# Shaping an antibody against a histidine kinase helix and loop

A surface of small and polar side chains offers a binder few hydrophobic handles, and any polar group buried there needs a partner to replace the water it loses. This site posed that problem along a helix and an adjoining loop. The target was a histidine kinase dimerization/phospho-acceptor domain-containing protein from Gammaproteobacteria, and the binder was an antibody Fv.

Target sequence: KLNPNTTRELTPLVSNLNRLVRSERERYDKYPTTLTDLTHSLKTPLAVMQSTLRSLRGENISVDEAEPVMLEQISRISQQIGYYLHRASMRSG

Starting design: VH: EVQLVQSGGDLVQPGGSLRLSCAVSGFTISDYYMTWVRQAPGRGLEWVSLIRKDGTTFYADSVKGRFTISRDNSKNTLYLQMNSLRVEDTAVYYCARAKLTEMASNALDYWGQGTLVTVSS VL: DIQMTQSPSALSASVGDRVTITCQASQDLVFTVNWYQQKPGKAPKLLIYDADKLQTGVPSRFSGGGSGTDFTFTISSLQPEDIATYYCHQGEYLPWTFGQGTKVELK

This is the structural model for those sequences.
């Protein structure tokens, strides 16, 4: 049987759902610079890797020269990801 | 101070031979890619040949089989041996040092003064 | 082979003018285009490497930009000593190739 007070009982749930949605928006809004910085930081090492592979295909450089460049860029990407994950961790704590 | 000093240019007949020299100072020649670039009178720049640090050599199709790039590390000198010369090989020849950039490509950061090779009857 | 096409072939400008030269590559080079200055009777001199990086000792009025297939070279305020022919260059694929050159003259 539907109780007239059932609608009143749903009000706190709706309020809590709205609060949760608002909280997720605030977290996203607080990190837009971090995401932009990470995006820009990754573009450069990826461009270096692309150019290195093309230079290798073009016979400009040898495999012995290309490999250390590729490994260095992989290390840079790993460090940049780790740095921005640490920044995100510090803000949530 | 980085310097590339060239010599060996001359007037030669078609079918003749000539050796160009490029003496370098201010760096060790075997630590860099070294290259020859030529420029016909009134024309643009054309890459001729490359020697990598490991000694591997490469040539433009127009000179393959006729030209040989080499270096003498004890004299810190780059050479271009030109055989079976043709009229179309007439140009100022430049030696240059290649800098491998962060993008794993080459930019020619120091050039010799150029030497004229004229091939004519 | 990668064709490098410069525009214009020649231009005239006054001291203080902004000068822009373009270079189009026949395939994607990401950023690997270099620019050289050559004065009459002299060897070329490297000005810009990897599209936008200024070589040591080169005045800041020189700059470069672009990516992929379309690249630009700019002199922000032309000086009398900038009268020269300018070449773009790709050093990524053998055979290395140059643009045909752009002659810059005083008006």
């Amino acid at each position: 049987k539907l109780n007239p007070n059932t609608t009143r009982e749903l009000t706190p749930l709706v309020s809590n759902l709205n609060r949760l949605v608002r909280s997720e928006r605030e977290r996203y809004d607080k990190y837009p610079t971090t995401l932009t910085d990470l995006t820009h930081s990754l573009k450069t090492p990826l461009a270096v890797m692309q150019s290195t592979l093309r230079s290798l295909r073009g016979e400009n450089i040898s495999v012995d020269e290309a490999e250390p460049v590729m490994l260095e860029q992989i290390s840079r990407i790993s460090q940049q990801i780790g740095y921005y994950l640490h920044r995100a961790s510090m803000r949530s704590g | 101070e980085v310097q590339l000093v060239q010599s060996g240019g001359d007037l030669v007949q078609p079918g003749g031979s000539l050796r160009l020299s490029c003496a370098v100072s201010g760096f060790t020649i075997s630590d860099y890619y070294m290259t020859w670039v030529r420029q016909a009178p009134g024309r643009g720049l054309e890459w001729v040949s490359l020697i990598r640090k490991d000694g591997t050599t490469f040539y433009a199709d127009s000179v393959k089989g006729r030209f040989t790039i080499s270096r003498d590390n004890s004299k810190n000198t780059l050479y271009l041996q030109m055989n079976s010369l043709r009229v179309e090989d007439t140009a100022v020849y430049y030696c240059a040092r290649a800098k491998l950039t962060e993008m794993a490509s080459n930019a020619l950061d120091y050039w010799g003064q150029g030497t004229l090779v004229t091939v004519s009857s | 082979d990668i064709q490098m096409t410069q525009s214009p072939s020649a231009l005239s400008a006054s001291v203080g003018d902004r000068v822009t030269i373009t270079c189009q590559a026949s395939q994607d080079l990401v950023f690997t285009v270099n620019w050289y200055q050559q004065k009459p009777g002299k060897a070329p001199k490297l000005l810009i490497y990897d599209a936008d990086k200024l070589q040591t000792g080169v005045p800041s009025r020189f700059s470069g930009g672009g990516s992929g297939t379309d690249f630009t070279f700019t002199i922000s305020s032309l000086q009398p000593e900038d009268i020269a022919t300018y070449y773009c260059h790709q050093g990524e694929y053998l055979p290395w190739t140059f643009g045909q050159g752009t002659k810059v003259e005083l008006k």

All structures and outcomes here were computed, and none was confirmed by experiment. Numbering is sequential along each chain. Antibody residues carry a VH or VL label, and unlabelled residues belong to the target.

## Round 1: VL L29I/Y93F

VL Leu29, in CDR-L1, only grazed Arg54, while VL Tyr93, in CDR-L3, lay against Arg54 and Gly58. The variant was a far poorer predicted binder than the starting design. No reliable complex emerged, so the cost of reshaping the leucine could not be separated from that of removing the hydroxyl.

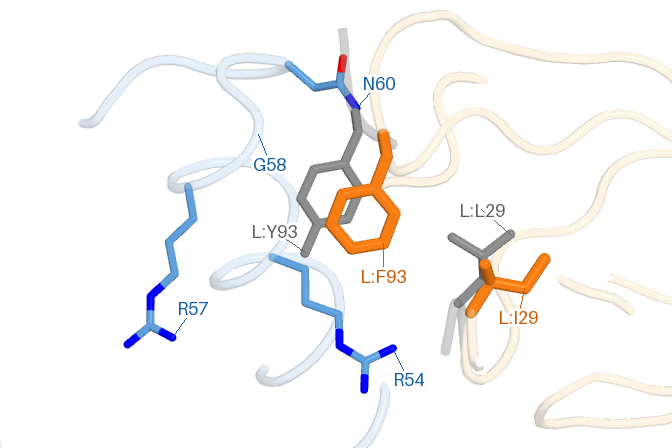
VL L29I/Y93F near Arg54, Arg57, Gly58 and Asn60, with old side chains gray, new ones orange and target residues blue. Only one of the repeated predictions is pictured each time, with dashes for its possible hydrogen bonds; only those that persist from model to model count as bonds in the text.

## Round 2: VH F58P and VL G91R

VH Phe58, in CDR-H2, rested on Glu59, and the VL Gly91 backbone hydrogen-bonded to Asn60. This pair gave a much poorer predicted binder, with no dependable placement. Proline may have distorted its strand, or arginine may have lacked room where glycine fitted.

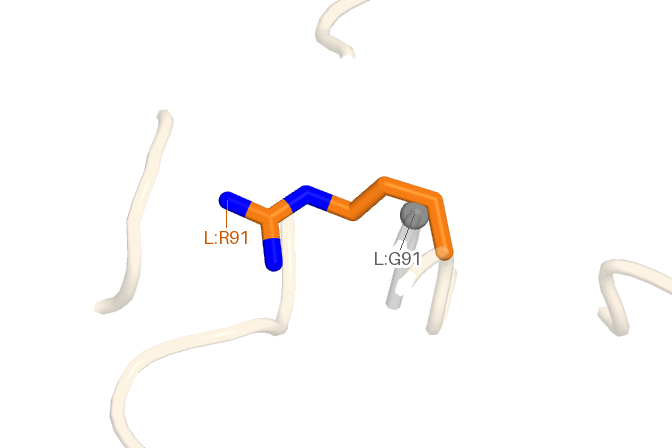
VL G91R, with no target residue near enough to be drawn.

## Round 3: VL L29G/L94I

VL Leu29 lay at the fringe near Arg54. VL Leu94 touched Glu59 and Asn60 and formed a backbone-to-backbone hydrogen bond with Gly58. The result was a far poorer predicted binder whose position was uncertain. Glycine could have loosened CDR-L1, or isoleucine's branching could have disturbed the backbone pairing.

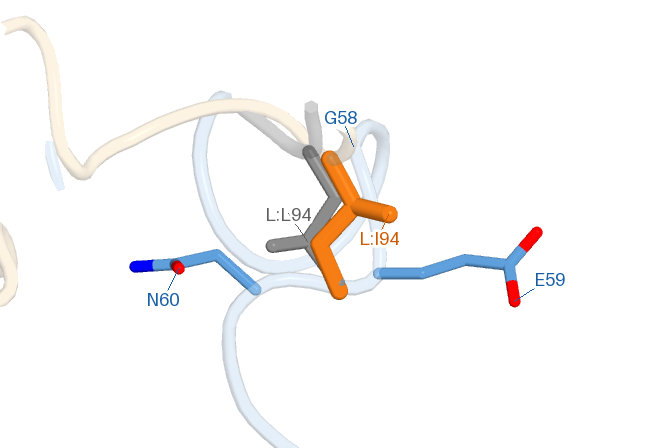
VL L94I beside Gly58, Glu59 and Asn60.

## Round 4: VH Y33D/R52K

VH Tyr33, in CDR-H1, hydrogen-bonded to the Asn60 backbone and to Glu65, against which it also packed. VH Arg52, in CDR-H2, bonded to the backbone of Glu59 and Ile61 and leaned on Ile61 and Ser62. Replacing both made a much poorer predicted binder that could not be placed confidently. Aspartate would probably repel Glu65, and lysine lacks arginine's broad array of hydrogen-bond donors.

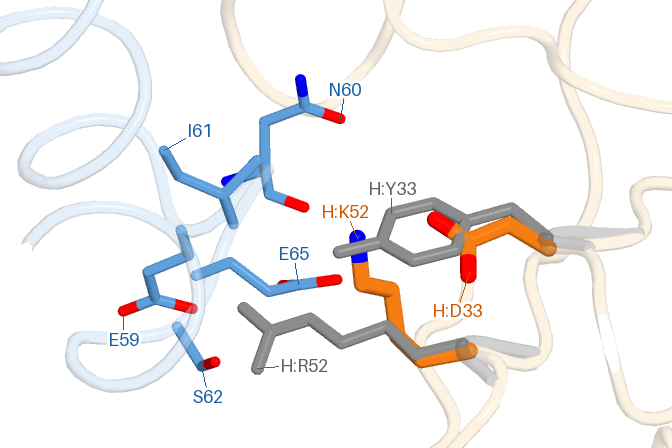
VH Y33D/R52K laid onto the earlier design's pose, with Glu59 through Ser62 and Glu65.

## Round 5: VH R52T

Here VH Arg52, with its hold on the Glu59 and Ile61 backbone, was changed alone. That sufficed to give a far poorer predicted binder. No trustworthy complex remained, which suggested that threonine was too short to take over an essential grip on the target's loop.

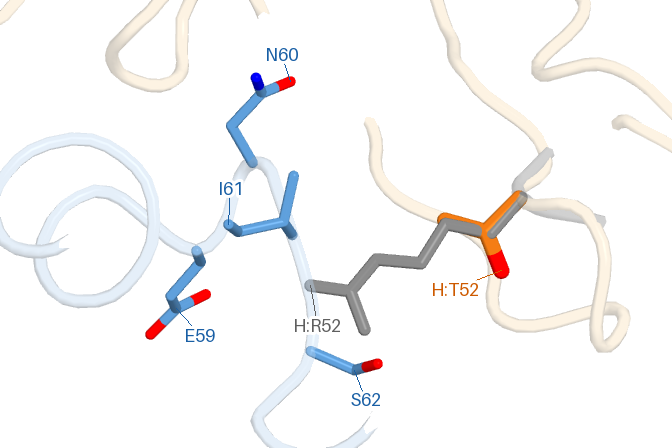
VH R52T laid onto the earlier design's pose, with Glu59 through Ser62.

## Round 6: VH N106Y and VL L29D

VH Asn106, in CDR-H3, hydrogen-bonded to Asn60, and VL Leu29 brushed Arg54. The variant proved a much poorer predicted binder, lacking a clear docking position. The ring may have crowded Asn60, or aspartate may have upset a leucine site that supported CDR-L1.

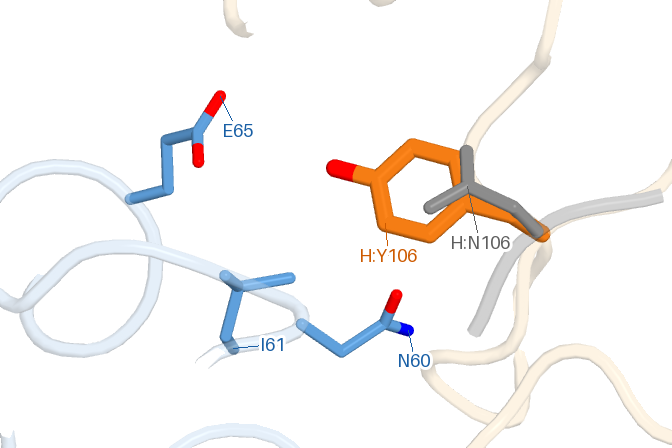
VH N106Y near Asn60, Ile61 and Glu65.

## Round 7: VH Y33L/R52Y

VH Tyr33 and VH Arg52 together held the stretch from Glu59 to Glu65. Substituting them yielded a far poorer predicted binder, without a credible complex. Leucine's side chain cannot hydrogen-bond, and tyrosine probably could not match arginine's bonds to the backbone.

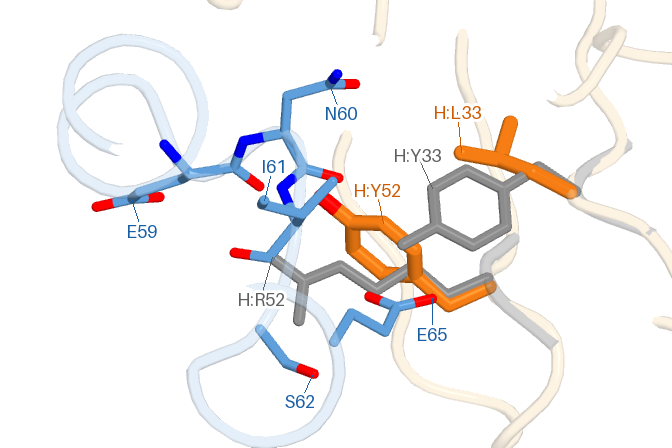
VH Y33L/R52Y laid onto the earlier design's pose, with Glu59 through Ser62 and Glu65.

## Round 8: VH R52S/F58Q

Both old residues met Glu59, VH Arg52 by a backbone hydrogen bond and VH Phe58 by packing. A much poorer predicted binder resulted, and its placement was unresolved. Given round 5, losing arginine could explain this, leaving glutamine's effect unknown.

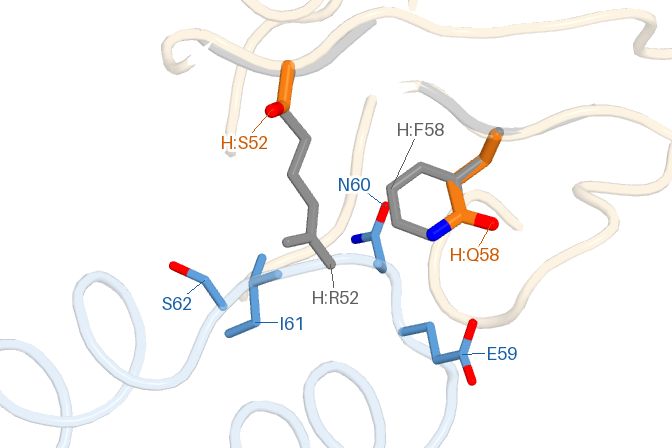
VH R52S/F58Q laid onto the earlier design's pose, with Glu59 through Ser62.

## Round 9: VH N106R and VL Y93T

VH Asn106 bonded to Asn60, and VL Tyr93 covered Arg54 and Gly58. This variant was a better predicted binder and became the best design so far.

VH Arg106 packed against Asn60, bonded to its backbone and formed a salt bridge with Glu65. VL Thr93 touched only Gly58. The VL Glu92 backbone gained a bond to Asn60, while VH Arg52 lost its packing with Ile61 and VL Leu94 with Asn60. The new charge pair may have helped, as may the smaller residue at VL 93. Both were carried forward.

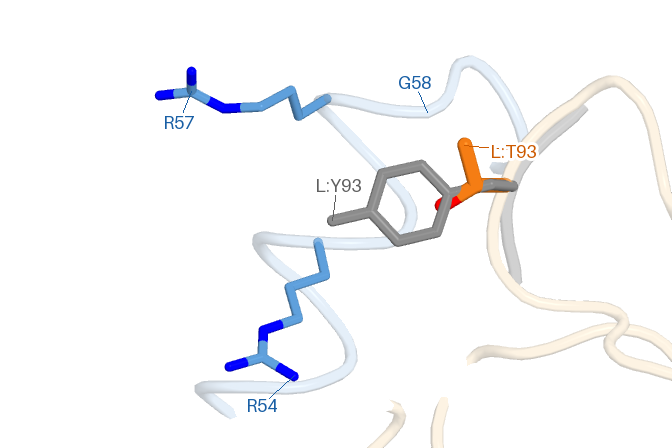
VL Y93T near Arg54, Arg57 and Gly58.

## Round 10: VL D28Y/L29F

VL Asp28 met Arg54 through a salt bridge, packing and a backbone hydrogen bond, and VL Leu29 skimmed the same residue. The aromatic pair was a poorer predicted binder than the best design so far. VL Tyr28 retained only the backbone bond and VL Phe29 remained marginal, though VL Glu92 gained a bond to Ser51. The rings apparently added bulk without useful packing.

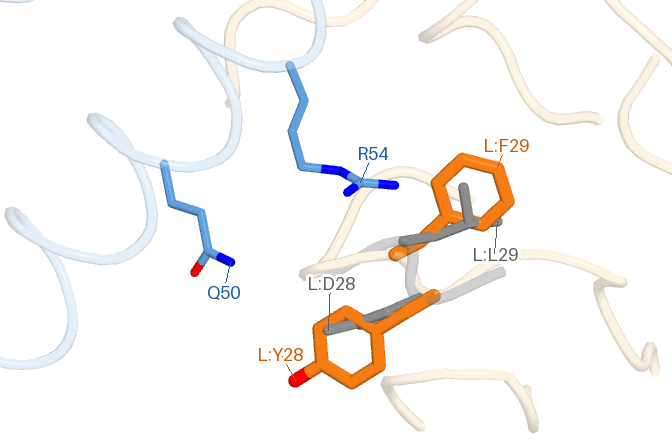
VL D28Y/L29F beside Gln50 and Arg54.

## Round 11: VH E102Y and VL D28E

VH Glu102, in CDR-H3, scarcely reached Val48, while VL Asp28 paired with Arg54. The variant was about as good a predicted binder and was not kept. VH Tyr102 packed on Val48 and hydrogen-bonded to Arg76. VL Glu28 kept only the backbone bond, and VL Val30 gained contact with Ser51 and Arg54. Gains and losses may have cancelled, or neither mattered much.

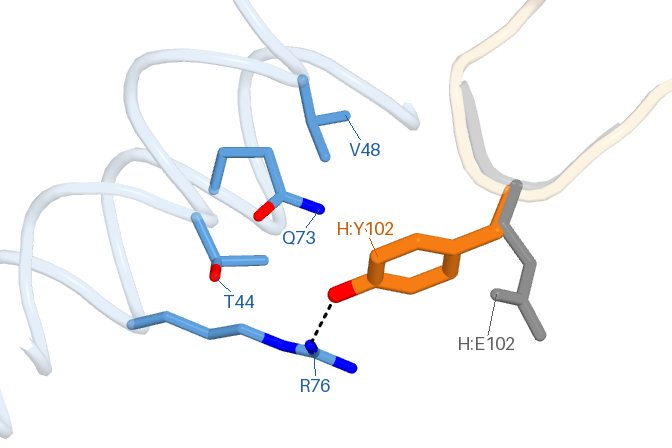
VH E102Y among Thr44, Val48, Gln73 and Arg76.

## Round 12: VL D28P

VL Asp28, the salt-bridge partner of Arg54, was now replaced alone. Predicted binding was essentially unchanged, and aspartate stayed. Proline preserved the backbone bond, and VL Val30 again reached Ser51 and Arg54. The salt bridge thus seemed dispensable, so its loss alone was unlikely to explain round 10.

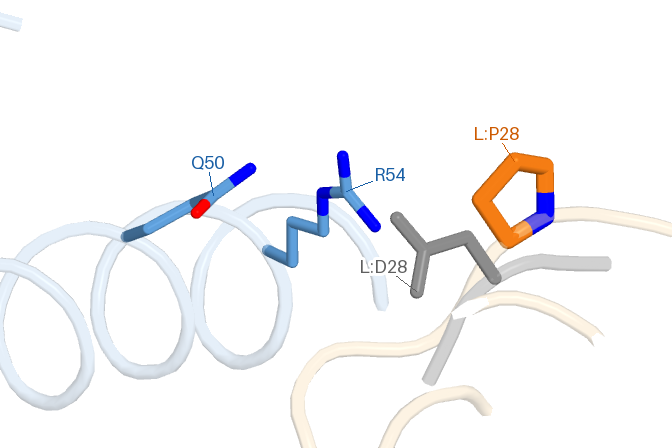
VL D28P beside Gln50 and Arg54.

## Round 13: VH Y33R/S105V

VH Tyr33 packed against and bonded to Glu65, whereas VH Ser105, in CDR-H3, lightly touched Ser55 and Asn60. These substitutions produced a far poorer predicted binder with no convincing complex. A positive charge near Glu65 may not have made up for the ring, or valine may have crowded CDR-H3.

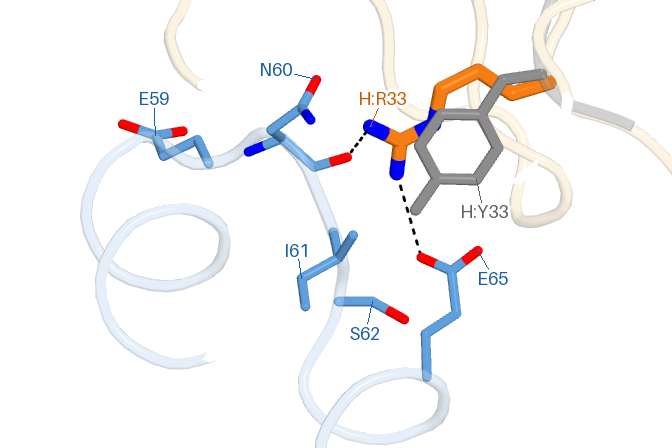
VH Y33R with Glu59 through Ser62 and Glu65.

## Round 14: VH Y33N/R52K

VH Tyr33 engaged Glu65, and VH Arg52 touched Ser62 and bonded to the Glu59 and Ile61 backbone. The variant was a much poorer predicted binder and could not be docked reliably. Unlike round 4, it introduced no negative charge, which pointed toward lost reach and hydrogen-bond geometry.

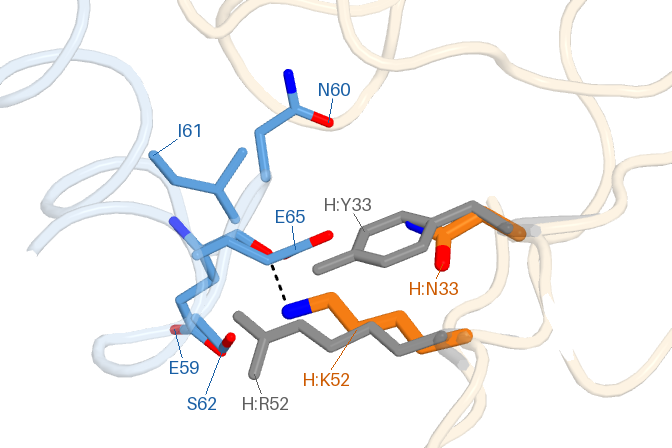
VH Y33N/R52K laid onto the earlier design's pose, with Glu59 through Ser62 and Glu65.

## Round 15: VL L29T/E92F

VL Leu29 hardly touched Arg54. VL Glu92, in CDR-L3, packed on Arg54 and bonded through its backbone to Asn60. Together the substitutions made a poorer predicted binder. VL Phe92 covered Ser51, Arg54 and Ser55 without the Asn60 bond, VL Val30 reached Ser51, and VL Thr29 had no lasting contact. Every variant lacking VL Leu29 had fared worse, hinting at a structural role, although it was never changed alone.

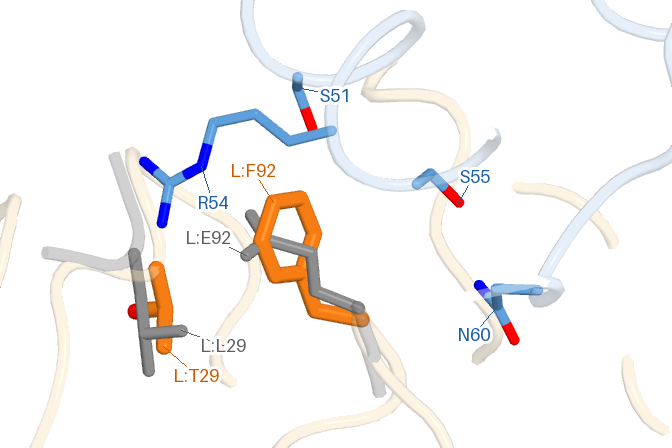
VL L29T/E92F with Ser51, Arg54, Ser55 and Asn60.

## Round 16: VH K53G and VL F31S

VH Lys53, in CDR-H2, packed and formed a salt bridge with Glu65, while VL Phe31, in CDR-L1, rested on Ala47. Trimming both left a comparable predicted binder, which was not adopted. Neither new residue held a steady contact. VL Val30 gained Ser51, and VL Asp28 stopped packing on Arg54. The deleted contacts were probably peripheral.

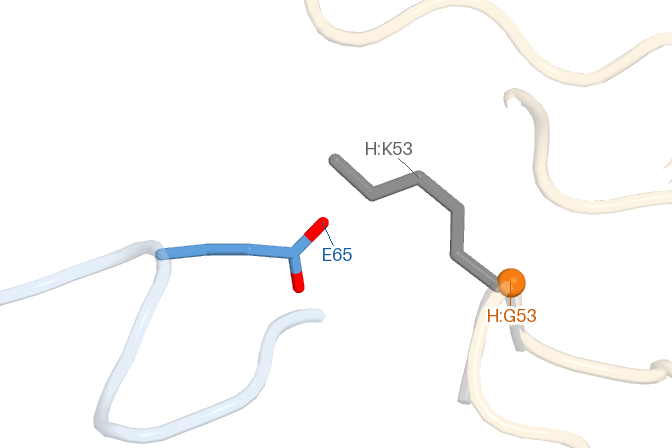
VH K53G near Glu65.

## Round 17: VH M103Y/R106N

VH Met103, in CDR-H3, lay across Ala47, Val48 and Ser51, with a backbone bond to Ser51. VH Arg106 engaged Asn60 and Glu65, and its substitution restored the starting residue. The outcome was a better predicted binder, which became the best design so far.

VH Tyr103 kept methionine's contacts, perhaps covering the small side chains more fully. VH Asn106 bonded to Asn60 without the salt bridge. VH Tyr33 regained its bond to the Asn60 backbone, and VH Arg52 and VH Leu100 packed on Ile61, while VL Glu92 lost its Asn60 bond. Either substitution could have driven the gain, but arginine at VH 106 was evidently not required.

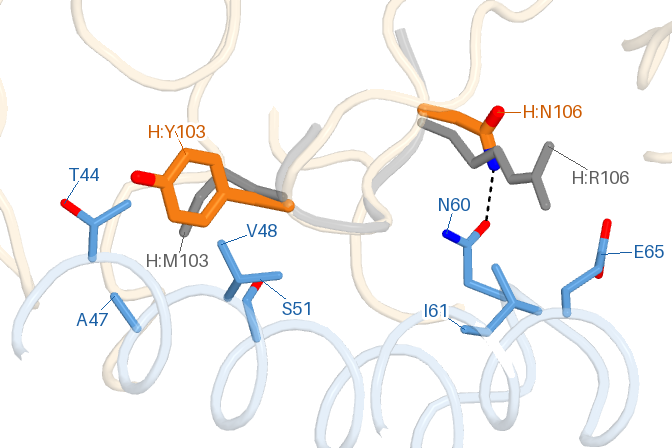
VH M103Y/R106N with Thr44, Ala47, Val48, Ser51, Asn60, Ile61 and Glu65.

## Round 18: VL E92L

VL Glu92 now hydrogen-bonded to Ser51 and packed against Arg54 and Ser55. Leucine gave a better predicted binder and was kept. It packed on all of those residues, and VL Val30 reached Ser51. VL Asp28 exchanged its backbone bond to Arg54 for a hydrogen bond to Gln50.

Leucine likely covered the helix without the cost of partly burying a carboxylate. Phenylalanine had touched the same residues in round 15, so that setback may have reflected its bulk or the accompanying VL L29T.

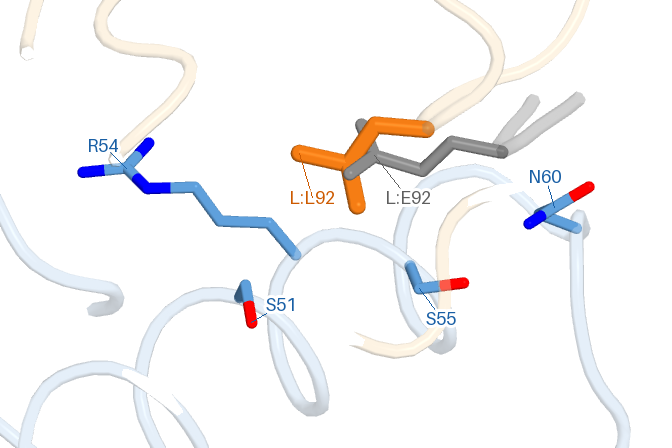
VL E92L against Ser51, Arg54, Ser55 and Asn60.

## The final design

The round 18 design was the best overall, carrying VH M103Y and VL E92L/Y93T. It was a far better predicted binder than the start, with a confidently modelled interface.

Final design: VH: EVQLVQSGGDLVQPGGSLRLSCAVSGFTISDYYMTWVRQAPGRGLEWVSLIRKDGTTFYADSVKGRFTISRDNSKNTLYLQMNSLRVEDTAVYYCARAKLTEYASNALDYWGQGTLVTVSS VL: DIQMTQSPSALSASVGDRVTITCQASQDLVFTVNWYQQKPGKAPKLLIYDADKLQTGVPSRFSGGGSGTDFTFTISSLQPEDIATYYCHQGLTLPWTFGQGTKVELK

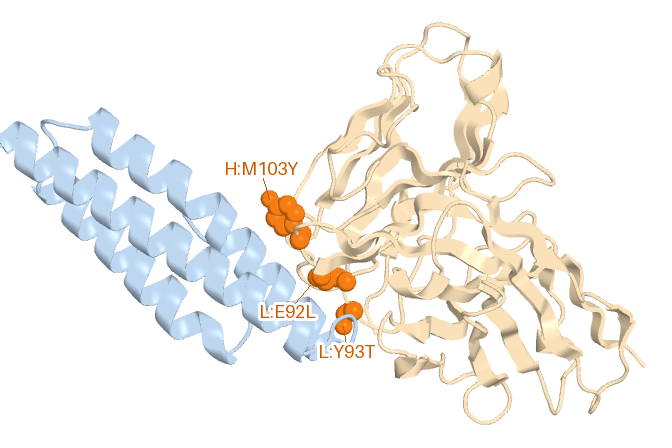
The whole final complex, with the target pale blue, the binder pale orange and side chains differing from the start as orange spheres.

## What this target wants from a binder

At the target's loop, the predictions favored precise hydrogen bonding. Arginine at VH 52 held the backbone from Glu59 to Ile61, and every variant without it fared far worse. VH Tyr33 bridged Asn60 and Glu65 and appeared worth keeping, though it was never tested alone. VH Asn106, VL Trp96 and the backbones of VH Ala104 and VL Gly91 surrounded Asn60, while VL Leu94 paired with the Gly58 backbone.

Along the helix, the predictions favored uncharged packing: leucine at VL 92 over Ser51, Arg54 and Ser55 and, less certainly, tyrosine at VH 103 over Ala47 and Val48 and compact threonine at VL 93. Salt bridges from VL 28, VH 53 and VH 106 seemed optional. The changes to avoid were replacing VH Arg52, even with lysine, and probably adding bulk around Asn60 or disturbing VL Leu29, despite how little of the target it touched.